A helical surface that mixes greasy side chains with charged ones asks two things of a binder: cover the nonpolar groups closely, and leave the polar ones with partners or with water. Here that surface belongs to an HTH cro/C1-type domain-containing protein from Hyphomicrobiales, and the binder is a nanobody. Every structure is a model, so each effect on binding is a prediction rather than a measurement.

Target sequence: MDSGLFLCFFNEMFPSGRILKAARVGMGLNPDEVAEEAGISRASLSRLEAGSLSVSVKVADSVRKVLENYGVRFLTGDGAVGPSIRFPVDYQG

Starting nanobody: QVQLVESGGGLVQAGDSLRLSCAASGLTRPLEAMGWFRQAPGREREFVASIISTGSIFYGTDSVKGRFAISRDNAKNTMYLQMNSLKPEDTAVYYCAALLYDDDDELPEYWGQGTQVTVSS

Residues are numbered sequentially along each chain, with no antibody numbering scheme. The target presents a hydrophobic helical stretch, L5, F6, L7, F9, F10 and M13, with F14 just beyond it. Another helix carries V57 and the charged K58, D61, R64, K65 and E68, and is preceded by a loop from L53 to S56. The nanobody meets the hydrophobic stretch with its framework and loops, and the charged helix mainly with CDR2. Each step makes one substitution in the running best, which at first is the starting nanobody.

With I52F in CDR2, the modelled interface deteriorates. The isoleucine rests against target F10 and V57, whereas the phenylalanine variant cannot be placed reliably on the target. Both side chains are nonpolar, so shape is the likely issue: a broad, rigid ring may not fit where a compact branched chain does.

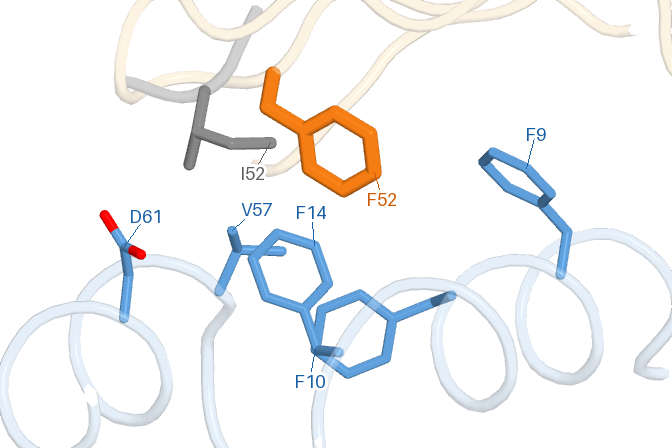
I52F near target F10, V57 and D61, with the old side chain in gray, the new one in orange and target residues in blue. These views use one predicted model apiece and draw its polar contacts as dashes; the description keeps to bonds found in a majority of the models.

T54V, also in CDR2, gives a much poorer predicted binder. The threonine touches target K58 and D61 and hydrogen-bonds to D61, while its backbone bonds to K65. Valine is almost the same shape but has a methyl in place of the hydroxyl, and no dependable binding mode emerges. That suggests the hydroxyl matters beside the target's carboxylate.

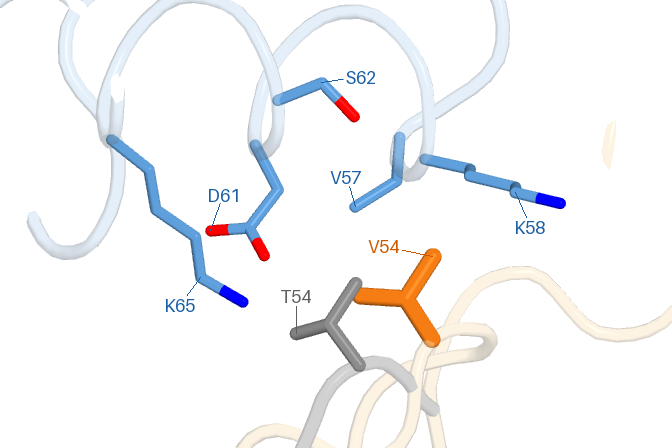
T54V with target K58, D61 and K65.

In CDR3, E109S is expected to hurt. The glutamate lies against target G4 and F6 and hydrogen-bonds to the backbone of L5, F6 and L7. Backbone NH groups at the start of a helix lack partners within it, so a carboxylate suits them well. Serine, neutral and probably too short to take over, leaves the docking uncertain.

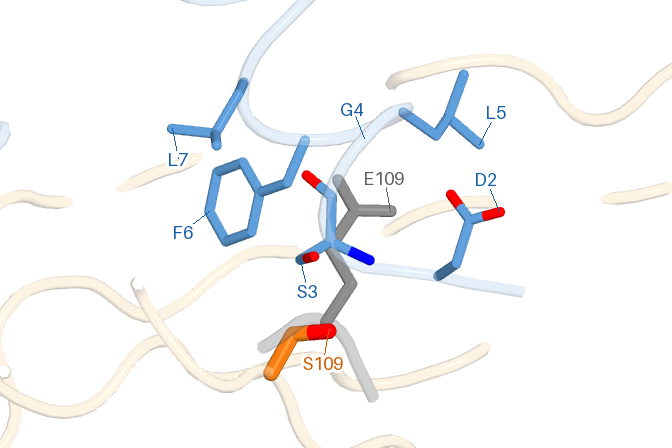
E109S beside target G4, L5, F6 and L7.

L107F, in the same loop, improves the modelled interface. The leucine only grazes target L7 and V57, while the phenylalanine settles against target S54, V55 and S56. The larger ring appears to reach surface that the leucine leaves uncovered. This variant becomes the running best, and F107 is carried forward.

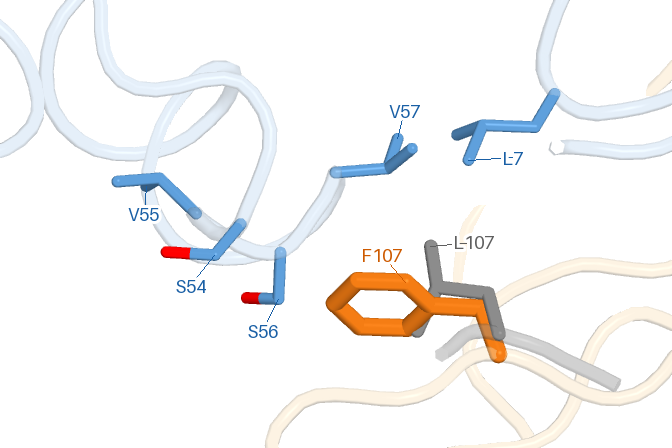
L107F with target L7 and the stretch from S54 to V57.

L99K in CDR3 makes the modelled interface deteriorate sharply. The leucine sits against target F6, and with lysine the model finds no convincing arrangement of the two proteins. Burying a charge beside an aromatic, nonpolar patch is a plausible cost, since the amine would shed water without an acidic partner.

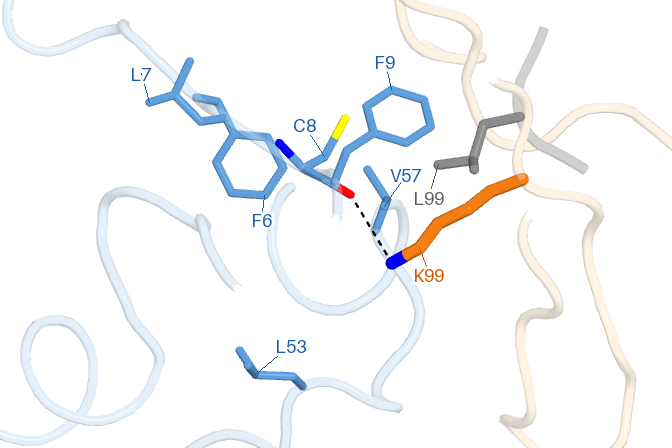
L99K near target F6, L7 and V57.

Back in CDR2, S56K is a far poorer predicted binder. In the running best, the nanobody's S56 hydrogen-bonds to target D61 and R64. Lysine removes that hydroxyl, and although it might in principle pair with D61, the variant has no trustworthy placement. The contacts do not explain why the loss is so large.

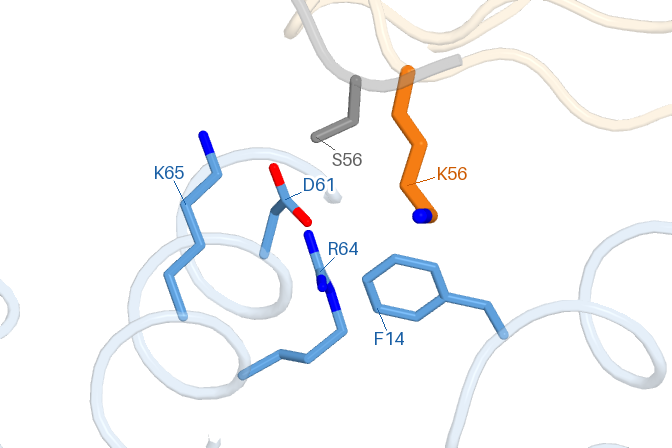
S56K facing target D61, R64 and K65.

Y101L in CDR3 leaves predicted binding about where it was. The tyrosine leans on target S56, while the leucine makes no lasting contact, and a salt bridge between nanobody D105 and target R47 also disappears. These interactions seem to contribute little on balance. With nothing gained, the running best keeps Y101.

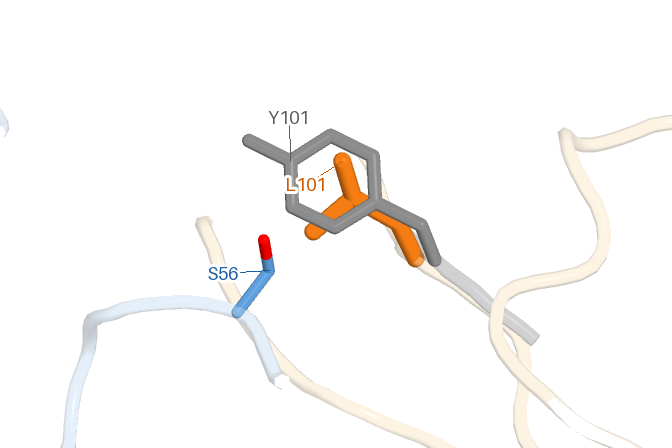
Y101L next to target S56.

S50P, at the base of CDR2, is expected to hurt badly. The small serine fits against target F6, but the proline variant yields no reliable complex. Proline restricts the backbone and removes its NH group, so it may distort the strand that supports the loop as well as crowd F6.

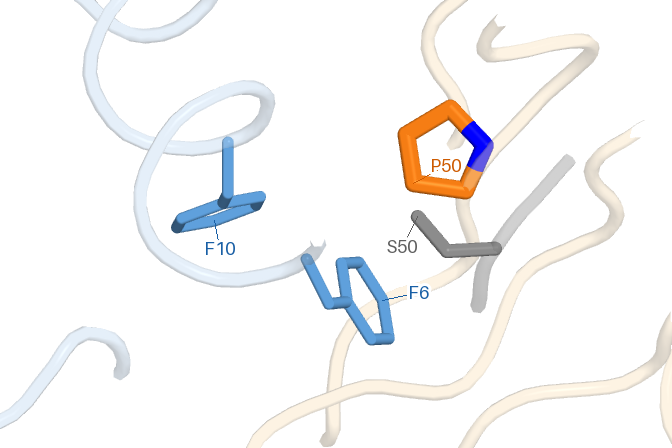
S50P with target F6 and F10.

S56L produces a poorer predicted binder. The nanobody trades serine's hydrogen bonds to target D61 and R64 for leucine's packing against F14 and R64. Elsewhere, nanobody E32, Y101 and D105 gain contacts with target V57, S54 and L53, respectively. However, nanobody I52 leaves target V57, E32 loses its hydrogen bond to the backbone of target K58, and T54 loses its backbone bond to target K65. The new contacts apparently do not repay the lost ones.

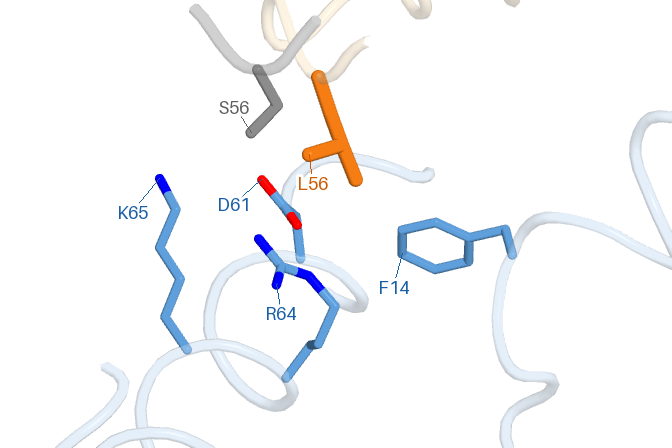
S56L among target F14, D61, R64 and K65.

The modelled interface deteriorates severely with F58M in CDR2. The nanobody's phenylalanine lies against target M13 and F14, and the methionine variant has no well-defined position on the target. Methionine is hydrophobic too, but it is slender and flexible, and probably cannot replace the flat face of a ring.

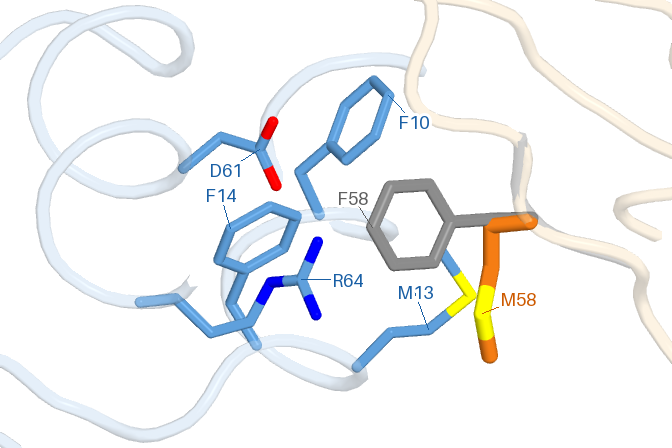
F58M, laid onto the earlier design's pose, with target F10, M13 and F14.

L99V is expected to hurt greatly. Where the leucine reaches target F6, valine offers one carbon less, and the model cannot settle on a complex. Together with the lysine result, this suggests that the position needs both nonpolar character and enough length to fill the space.

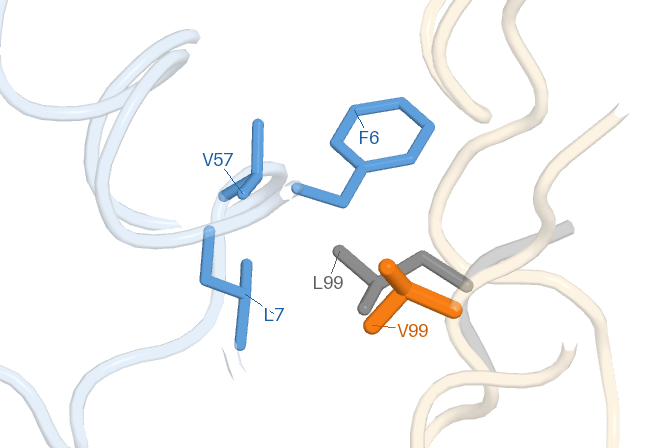
L99V near target F6, L7 and V57.

S53K in CDR2 makes a much poorer predicted binder. The serine only brushes target K58, yet replacing it leaves no credible docked structure. Repulsion between the two lysines or crowding within the loop could be responsible. A residue with little contact is not necessarily free to change.

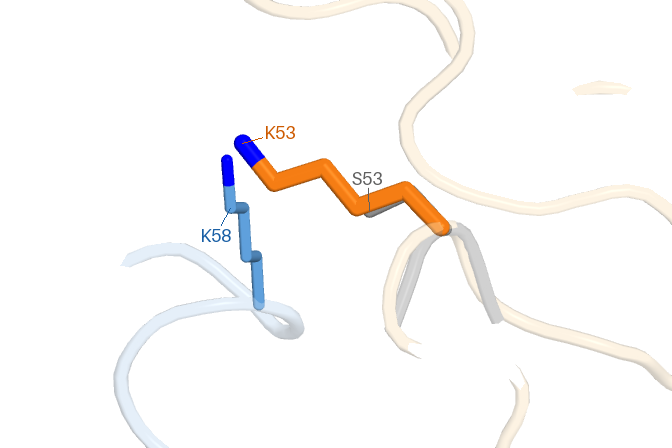
S53K, laid onto the earlier design's pose, beside target K58.

I52D causes a steep deterioration of the modelled interface. The isoleucine's packing on target F10 and V57 gives way to an unresolved binding mode. Aspartate would bring a charge to these nonpolar side chains, close to the like-charged target D61. Since phenylalanine also fares worse here, the position seems to select for both shape and hydrophobicity.

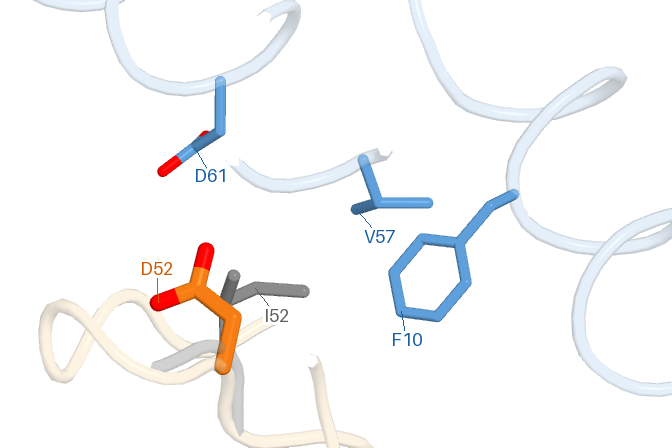
I52D, laid onto the earlier design's pose, with target F10, V57 and D61.

E106D in CDR3 is expected to make no real difference. Neither acid holds a steady contact with the target, and the substitution shortens the side chain while preserving its charge. Nanobody D105 loses its salt bridge to target R47, and F107 its contact with target V55, at no evident cost. E106 stays.

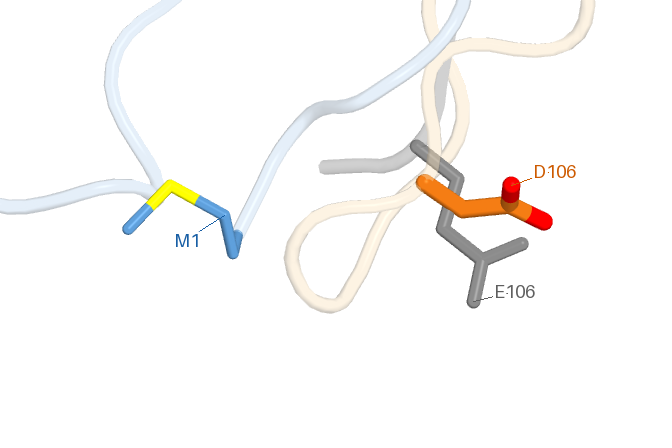
E106D with target M1.

S56R gives a better predicted binder. In place of serine's hydrogen bonds to target D61 and R64, the arginine packs against both and forms salt bridges with D61 and E68, despite the like charge of R64 close by. Nanobody E32 gains contact with target V57, and I52 with target D61. Meanwhile, E32 loses its bond to the backbone of target K58, and nanobody A33 and F107 lose touch with target F10 and V55, respectively. Positive charge alone cannot be the explanation, given the result with lysine. Arginine's longer reach and broad guanidinium group probably let it engage both acids. R56 joins F107 in the running best.

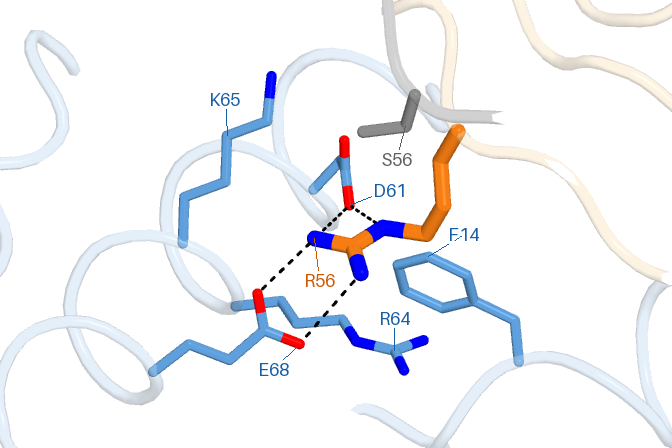
S56R among target D61, R64, K65 and E68.

With L99I, the modelled interface improves. In the running best the leucine touches target F6 and L7, and the isoleucine touches the same residues, while nanobody F107 loses a contact with target L7. The contacts therefore do not explain the gain. Isoleucine keeps the nonpolar volume that valine reduces, and its different branching may fit more snugly. I99 is kept.

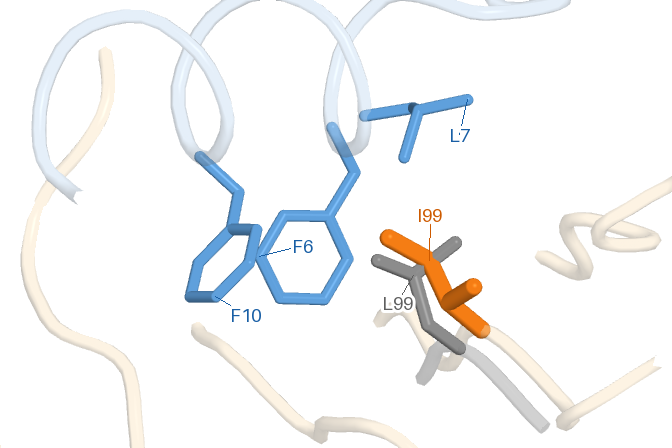
L99I against target F6, L7 and F10.

The best design overall is L107F+S56R+L99I, a far better predicted binder than the starting nanobody, although confidence in its modelled interface is only moderate. In this model the nanobody's F107 rests on target L53, so its exact partners vary from one design to the next.

Final nanobody: QVQLVESGGGLVQAGDSLRLSCAASGLTRPLEAMGWFRQAPGREREFVASIISTGRIFYGTDSVKGRFAISRDNAKNTMYLQMNSLKPEDTAVYYCAAILYDDDDEFPEYWGQGTQVTVSS

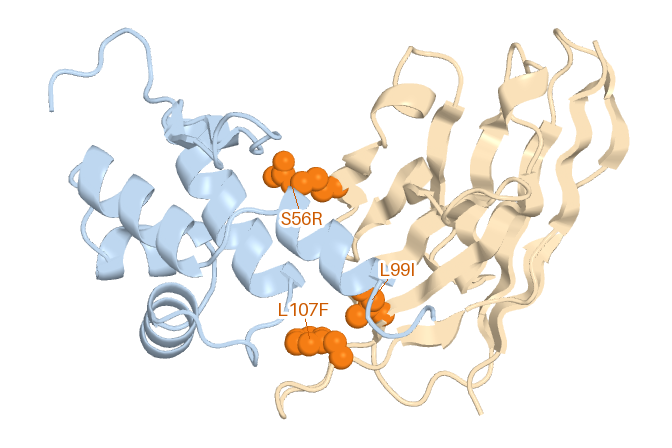
The whole final complex, with the target in pale blue, the nanobody in pale orange and the side chains that differ from the start as orange spheres.

For this target, the predictions favor a closely fitted nonpolar cover over the hydrophobic helix. On the nanobody, that means isoleucine at 99 against target F6 and L7, isoleucine at 52 against target F10 and V57, an aromatic ring at 58 against target M13 and F14, and a small serine at 50 beside target F6. Nanobody A33, F37, R45, F47, A97 and W111 complete the cover in the model, though no step tests them.

Around that core, the predictions favor specific polar partners: glutamate at nanobody position 109 for the backbone at the start of the target's helix, threonine at 54 for target D61, and arginine at 56 for target D61 and E68. Phenylalanine at 107 is preferred to leucine beside the target's loop, while positions 101 and 106 tolerate the substitutions tried. The changes to avoid on the nanobody are the charges tried at 52 and 99, a bulky ring at 52, a shorter chain at 99, proline at 50, lysine at 53, lysine or leucine at 56, and loss of the hydroxyl at 54, the ring at 58 or the carboxylate at 109.